Binder substitutions against a GNAT family N-acetyltransferase

Target sequence: MEEKYEFRSKYFEELNINEFYEIVKARYEVFACEQEITCENDFDDRDRECIHLFIVDKDTKNENIAGYCRLLPAGLAYDEASIGRVLIQKKYRNKGLAKEMMIRAIEDIKKEFNTDKITLSAQSYIKNLYKSVGFMEVSDEYDEAGIPHIKMKYRI

Starting binder sequence: GNKLEKSFDELRDSLIDEGIEADEIDFVFFDNAFILDKLYKILKGHDVDAEEVMEKIYDIFIEKKESGDMEKFEDDMEELYEEIEKKIQ

Backbone model:
Amino acid sequence: MEEKYEFRSKYFEELNINEFYEIVKARYEVFACEQEITCENDFDDRDRECIHLFIVDKDTKNENIAGYCRLLPAGLAYDEASIGRVLIQKKYRNKGLAKEMMIRAIEDIKKEFNTDKITLSAQSYIKNLYKSVGFMEVSDEYDEAGIPHIKMKYRI
Amino acid sequence: GNKLEKSFDELRDSLIDEGIEADEIDFVFFDNAFILDKLYKILKGHDVDAEEVMEKIYDIFIEKKESGDMEKFEDDMEELYEEIEKKIQ
Repeated sequence: MEEKYEFRSKYFEELNINEFYEIVKARYEVFACEQEITCENDFDDRDRECIHLFIVDKDTKNENIAGYCRLLPAGLAYDEASIGRVLIQKKYRNKGLAKEMMIRAIEDIKKEFNTDKITLSAQSYIKNLYKSVGFMEVSDEYDEAGIPHIKMKYRI
Repeated sequence: GNKLEKSFDELRDSLIDEGIEADEIDFVFFDNAFILDKLYKILKGHDVDAEEVMEKIYDIFIEKKESGDMEKFEDDMEELYEEIEKKIQ
């Protein structure tokens, strides 16, 4: 991993205003603009309850977000803890950042939420990235926003 | 399973059989999920030869891998999508 990338893991209240703005900007650019997910509001009132795990590019003026996900405690989206809003911004793709981010997400959930029980909904084409870090498929494929998804669980 | 899901799984297997590391394939698929979604939707909604399209994706992957130019994988995938879109007009 290049020295210009810094991983940060913060509860909502620990984010400064620049970090919050850059996170929202990254989510908008990837989910609304690139992926054209328009059938539901990206802001579902869960962000205040989450740990925000993000990768900043230290070589940029405003510390652009290279990658991001949010970590949800048990009971918020699923009975178990979960990971959502997973993204790597276009400029930062094909550098292996997603796998390292997922490993850190699992570590942060274990440490901060005191659990290794994690559930997520993955786009089916990228299920193997999650398998490489210890997730297993636990459902058949289902449609979510017109895109095939598979439910996956860590440490079955 | 879905016939198109099996086609993407077979594409991955073919790239592994060519000697490409599974992690590398998975990074590229993750990072290019948007164009894969677009291809899935257009193949699902139209009478287009999915096997032929998967072969073209395989060729793009191999070409970019051999040239060291994987950052341009998405550009060629967008061109493939546009070719398919033109044919169904």

All structures and binding changes described here are computed predictions, not measurements.

1. With the starting binder as the template, classify the R12Q+F30D variant as affinity-enhancing, affinity-reducing, or neutral. Prediction: Strongly affinity-reducing. In the template, R12 rests against target N128, and F30 sits among target V86, I88, A98, I126 and L129. The variant has no reliable modelled pose. Putting a charge in that hydrophobic pocket is probably costly, though the two substitutions are not tested separately.

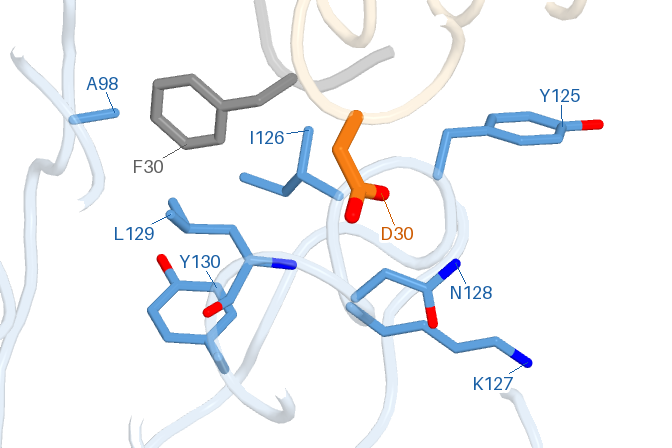
F30D near target A98, I126 and L129, with the old side chain gray, the new one orange and target residues blue. In every panel, a dashed line is a polar contact in that particular model; the text counts only contacts that most of the models share.

2. Would F30A+D31H hurt the binder's grip on the target? Prediction: Yes, it would weaken binding greatly. Next to F30 in binder helix 2, D31 lies against target R93 and N94 and hydrogen-bonds to the N94 backbone. The variant cannot be placed with confidence. Alanine would leave the hydrophobic pocket largely empty, and histidine may not reproduce the aspartate's bond.

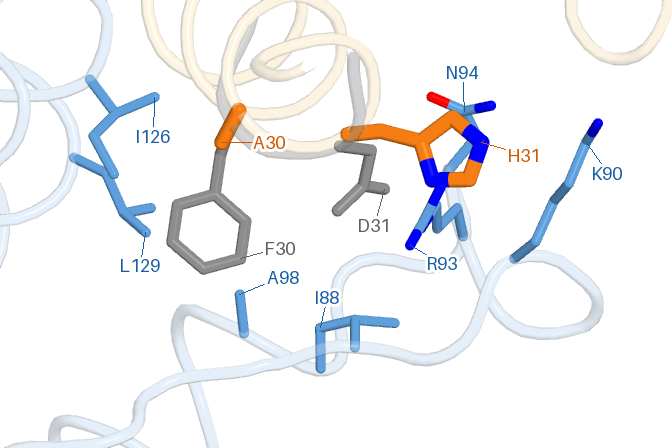
F30A+D31H laid onto the template's pose, near target I88, R93, N94 and L129.

3. Does R12M+F34Y strengthen the binder's hold? Prediction: No, binding gets weaker. The template's F34 touches target E34 and Q35, while its R12 meets target N128. The variant's position on the target is uncertain, so contacts cannot show whether the added hydroxyl or the lost arginine matters more.

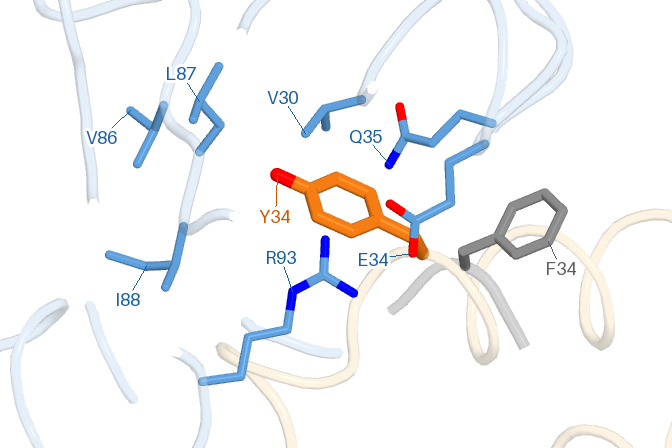
F34Y near target E34, Q35 and R93.

4. Is R12I+F34I+M70S affinity-enhancing, affinity-reducing, or neutral? Prediction: Strongly affinity-reducing. Branched hydrophobic side chains replace those facing target N128, E34 and Q35, all polar. M70, in binder helix 4, only grazes target N94 beforehand. No dependable pose emerges, leaving the cause open. The starting binder remains the template.

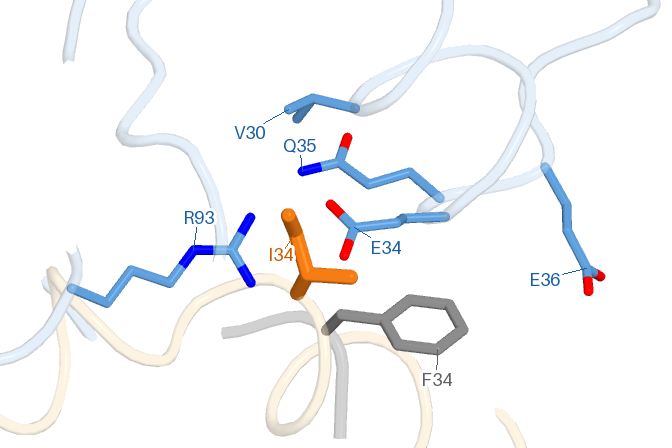
F34I near target E34, Q35 and E36.

5. Would E5M+F34N hurt the binder's grip? Prediction: No, it would improve it. In binder helix 1, E5 forms a salt bridge with target K127 but sits near the like charge of target E141. M5 gives up both and nestles against target S124, Y125, E141 and P148. N34 hydrogen-bonds to target Q35, which phenylalanine cannot do. The binder's D37 backbone also gains a bond to target Y125, while F8 loses its packing there. Either substitution could account for the gain, and both pass into the new template.

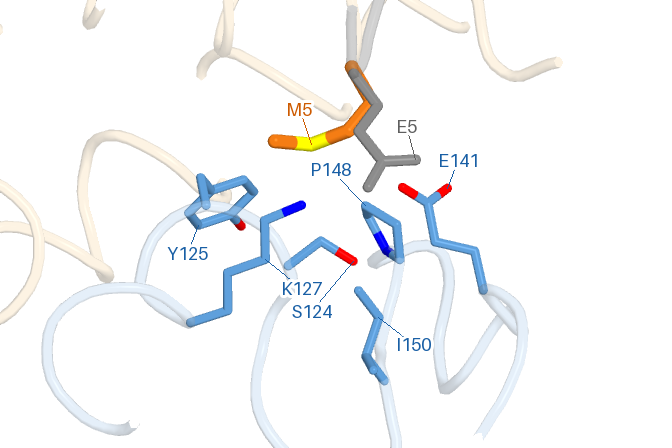
E5M among target S124, Y125, K127, E141 and P148.

6. Does K6R+K41L+Y58F strengthen the binder's hold? Prediction: Yes, it strengthens binding. Binder positions 6 and 58 make no lasting target contact before or after. In helix 2, K41 touches target I147, and L41 reaches G146 as well. Leucine plausibly suits this nonpolar patch, although its contribution is not isolated. Elsewhere, binder V28 gains contact with target N94, and binder E71 loses a salt bridge to target K95. This variant becomes the template.

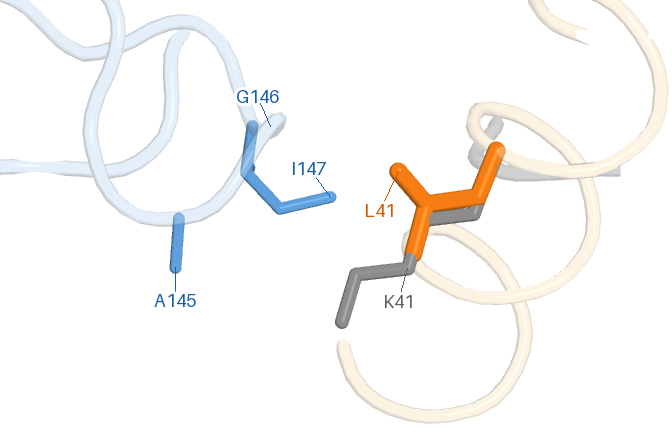
K41L beside target A145, G146 and I147.

7. Classify F27I as affinity-enhancing, affinity-reducing, or neutral. Prediction: Affinity-enhancing. F27 lies along the target loop of N94, K95 and G96, and I27 keeps the contacts with N94 and G96. Binder M70 now packs against target N94, while binder D31 loses touch with target I88. The more compact side chain may let the binder settle better against the loop, though the contacts alone do not establish why. F27I joins the template.

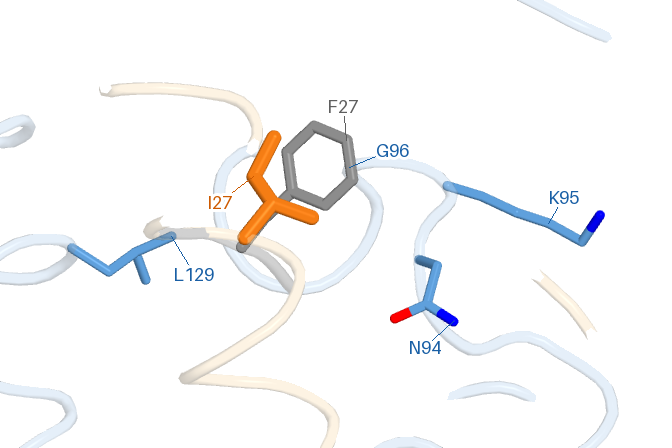
F27I beside target N94, K95, G96 and L129.

8. Would D9Q hurt the binder's grip? Prediction: No, binding should hold steady. In this template, D9 of helix 1 only brushes target K127, and Q9 does the same. The charge appears to contribute little at that distance. The template keeps D9.

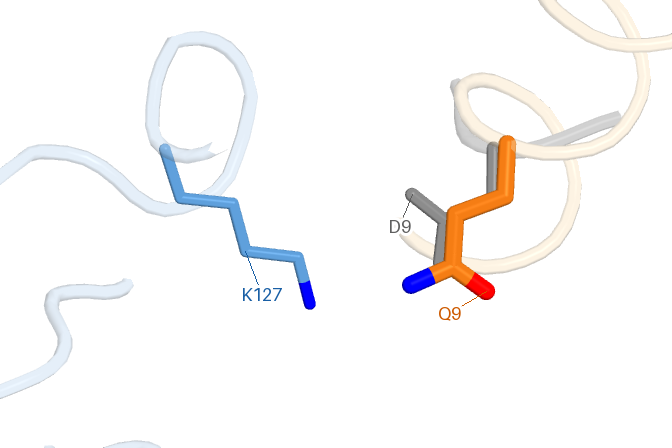
D9Q near target K127.

9. Does F8R strengthen the binder's hold? Prediction: No, binding gets much weaker. F8 has only marginal contact with target Y125, whereas R8 packs against it and forms a salt bridge with target E141. However, binder N2 loses its hydrogen bond to E141, and both M5 packing and the D37 backbone bond to Y125 disappear. The arginine seems to displace interactions worth more than its own.

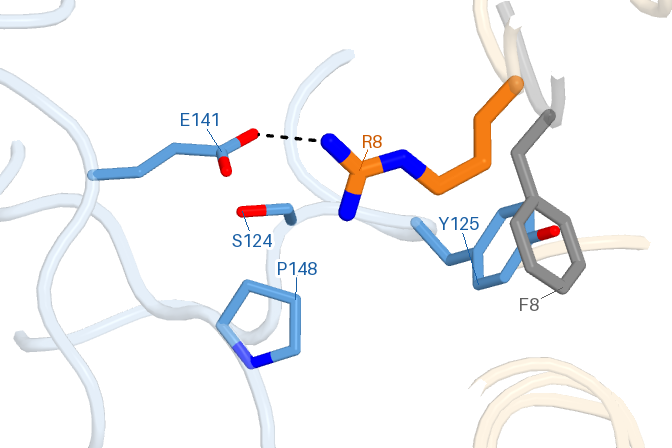
F8R near target S124, Y125, E141 and P148.

10. Is D31G affinity-enhancing, affinity-reducing, or neutral? Prediction: Strongly affinity-reducing. Glycine retains the hydrogen bond from the binder backbone to target R93, but loses the aspartate's packing on R93 and its bond to the target N94 backbone. Binder M70 also leaves N94, and a restored salt bridge from binder E71 to target K95 does not compensate. The aspartate probably anchors this loop, and glycine may also destabilize helix 2.

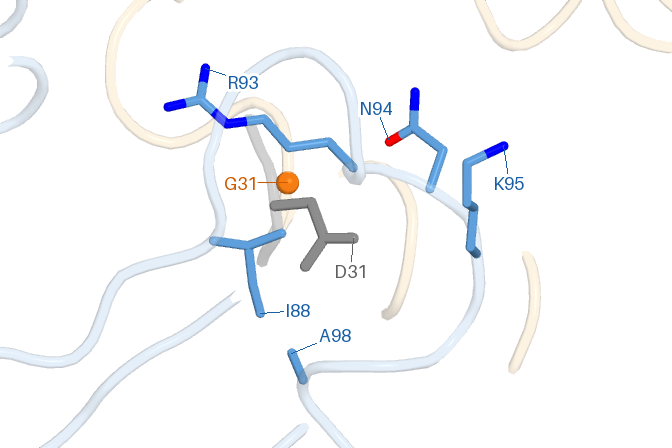
D31G near target I88, R93, N94 and K95.

11. Would F30M+L41F+E74Q hurt the binder's grip? Prediction: Yes, it would weaken binding. M30 keeps target I126, L129 and Y130 but no longer reaches V86 or A98. F41 keeps target I147 and loses G146. In helix 4, Q74 trades a salt bridge with target R93 for hydrogen bonds to R93 and E34. Binder D37 and Y40 also stop packing on target Y125. Poorer filling of the pocket is a plausible cause, and new polar contacts with target Q35 and E36 do not make up the loss.

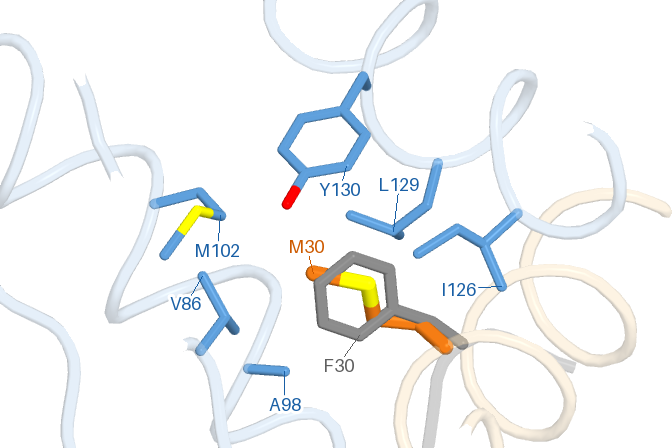
F30M among target V86, A98, I126, L129 and Y130.

12. Does A33L strengthen the binder's hold? Prediction: No, binding gets weaker. A33 in helix 2 only skims target Q123, Y125 and I126, while leucine presses against them. Further along, binder I27 moves from target N94 and G96 to K99, V28 loses N94, and D31 gains contacts with N94 and K95. The extra bulk apparently shifts the helix into a less favorable position.

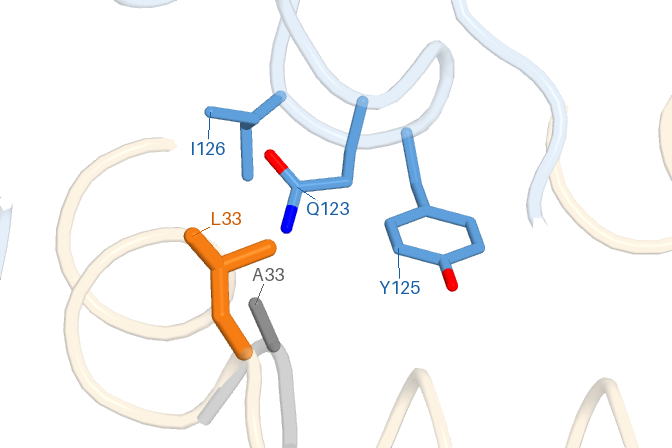
A33L facing target Q123, Y125 and I126.

13. Classify L41M as affinity-enhancing, affinity-reducing, or neutral. Prediction: Neutral. Methionine covers target G146 and I147 just as leucine does, suggesting that either aliphatic side chain serves this patch. The template keeps L41.

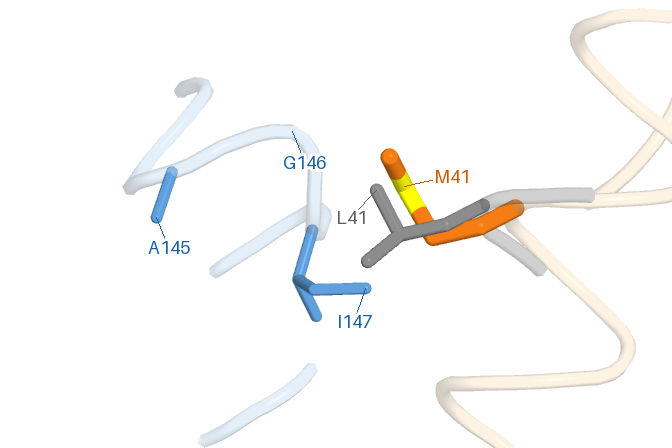
L41M beside target A145, G146 and I147.

14. Would E74Q alone hurt the binder's grip? Prediction: No, binding should hold steady. E74 pairs with target R93 but lies near the negative target E34. Glutamine removes both charge interactions, stays against target K90, and hydrogen-bonds to the K90 backbone and target N94. These changes may roughly cancel, which points toward F30M or L41F as the problem in variant 11. The template is unchanged.

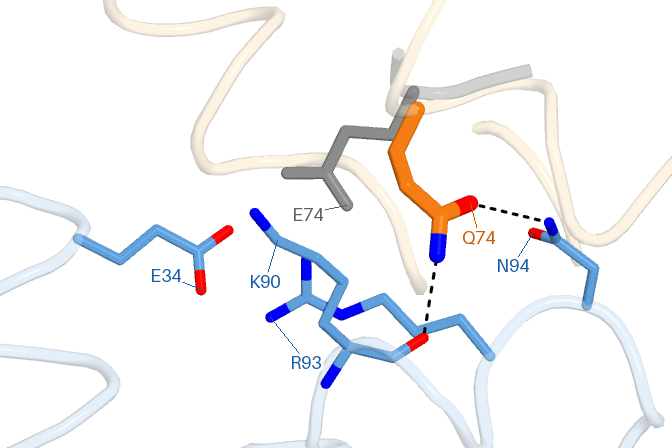
E74Q among target E34, K90, R93 and N94.

15. Does D37N strengthen the binder's hold? Prediction: No, binding gets weaker. D37 in helix 2 hydrogen-bonds to target Q123 and, through both side chain and backbone, to target Y125. N37 keeps the Q123 bond and the packing on Y125 and target I147, but loses the bonding to Y125. Despite its similar shape, the amide seems a poorer hydrogen-bond acceptor here than the carboxylate.

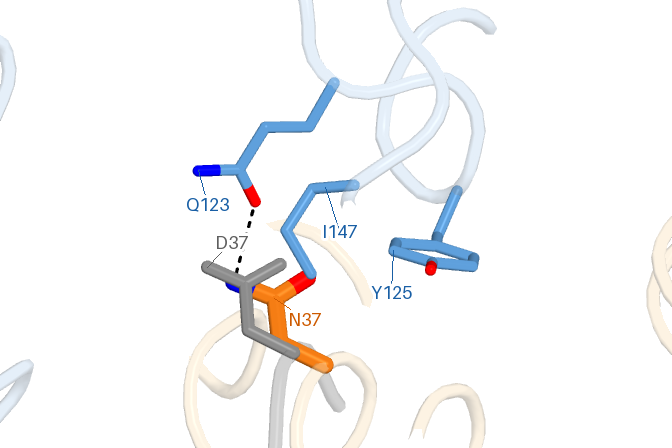
D37N beside target Q123, Y125 and I147.

16. Is D31F+Y40F affinity-enhancing, affinity-reducing, or neutral? Prediction: Strongly affinity-reducing. F40 preserves the tyrosine's packing on target Y125 and P148. F31 touches target I88 and R93, but the hydrogen bonds to R93 and N94 vanish. Binder I27 also leaves target N94 and G96, and binder N2 loses target E141. Given the result for D31G, removing the aspartate is the likelier cause.

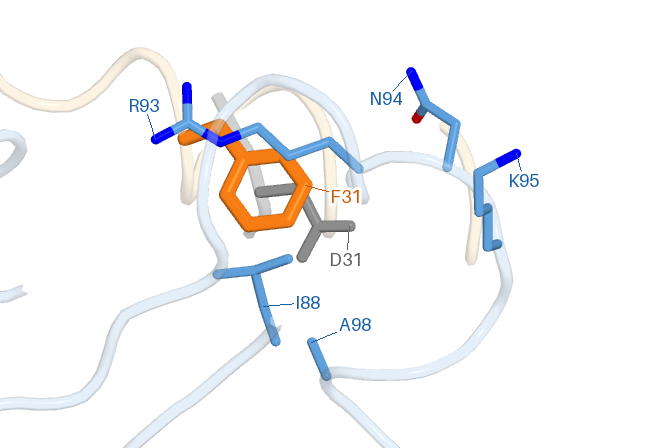
D31F near target I88, R93, N94 and K95.

17. Would I27V+V28A+F29L hurt the binder's grip? Prediction: Yes, it would weaken binding. These helix 2 side chains all shrink. V27 and A28 give up firm packing on the target's N94–G96 loop for glancing contact, while position 29 stays at the fringe of target Y125 and I126. Binder M70 loses target N94, and D37 stops packing on Y125. The smaller residues probably leave the interface too loose.

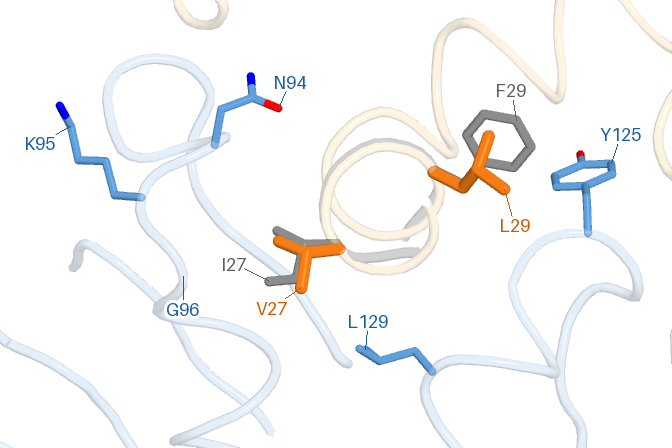
I27V and F29L near target N94, G96, Y125 and L129.

18. Does N2H+D37I strengthen the binder's hold? Prediction: No, binding gets much weaker. Near the binder's N terminus, H2 loses the asparagine's hydrogen bond to target E141. I37 packs against target Q35, Y125 and I147 but forms none of the aspartate's bonds to Q123 and Y125. Binder I27 and V28 also lose target N94. As with D37N, lost hydrogen bonding at position 37 is a likely cause, though N2H may contribute.

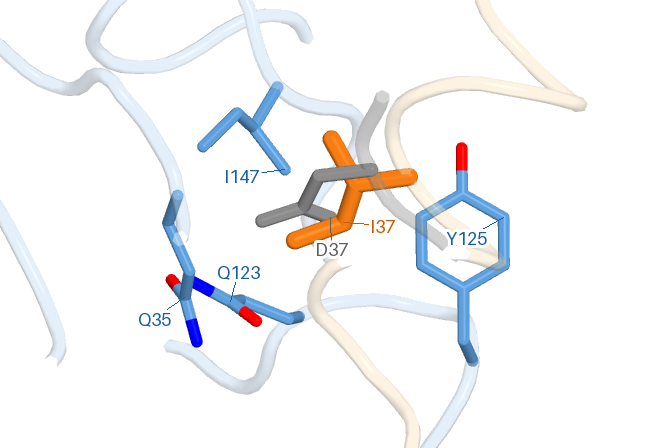
D37I among target Q35, Q123, Y125 and I147.

The best design overall is variant 7, which carries E5M+K6R+F27I+F34N+K41L+Y58F. It has a confidently modelled interface and is predicted to bind far better than the starting binder.

Final binder sequence: GNKLMRSFDELRDSLIDEGIEADEIDIVFFDNANILDKLYLILKGHDVDAEEVMEKIFDIFIEKKESGDMEKFEDDMEELYEEIEKKIQ

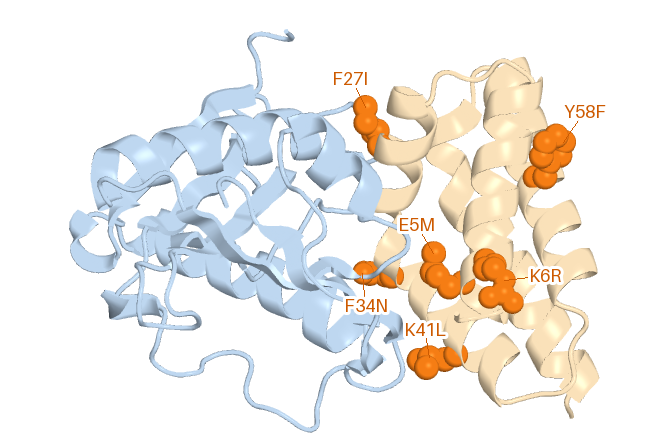
The final complex, with the target pale blue, the binder pale orange, and side chains that differ from the start as orange spheres.

The predictions favor an interface carried mainly by binder helix 2, with a hydrophobic anchor and well-placed polar groups. Phenylalanine at position 30 fills the target pocket of V86, A98, I126, L129 and Y130, and every variant replacing it fares worse, though each has other substitutions too. Single substitutions support aspartate at 31, for the target's R93–N94 loop, and at 37, for target Q123 and Y125.

Around these anchors, the predictions favor isoleucine over phenylalanine at binder position 27, a small residue at 33, and leucine or methionine at 41. Methionine at 5, against target Y125 and P148, and asparagine at 34, against target E34 and Q35, are supported as a pair. Binder positions 9 and 74 tolerate glutamine.

The models argue against removing either aspartate, against shrinking positions 27 to 29 together, and for caution in replacing binder R12, which is changed only alongside other residues. They also disfavor leucine at 33 and arginine at 8, whose new contacts come at the expense of existing ones.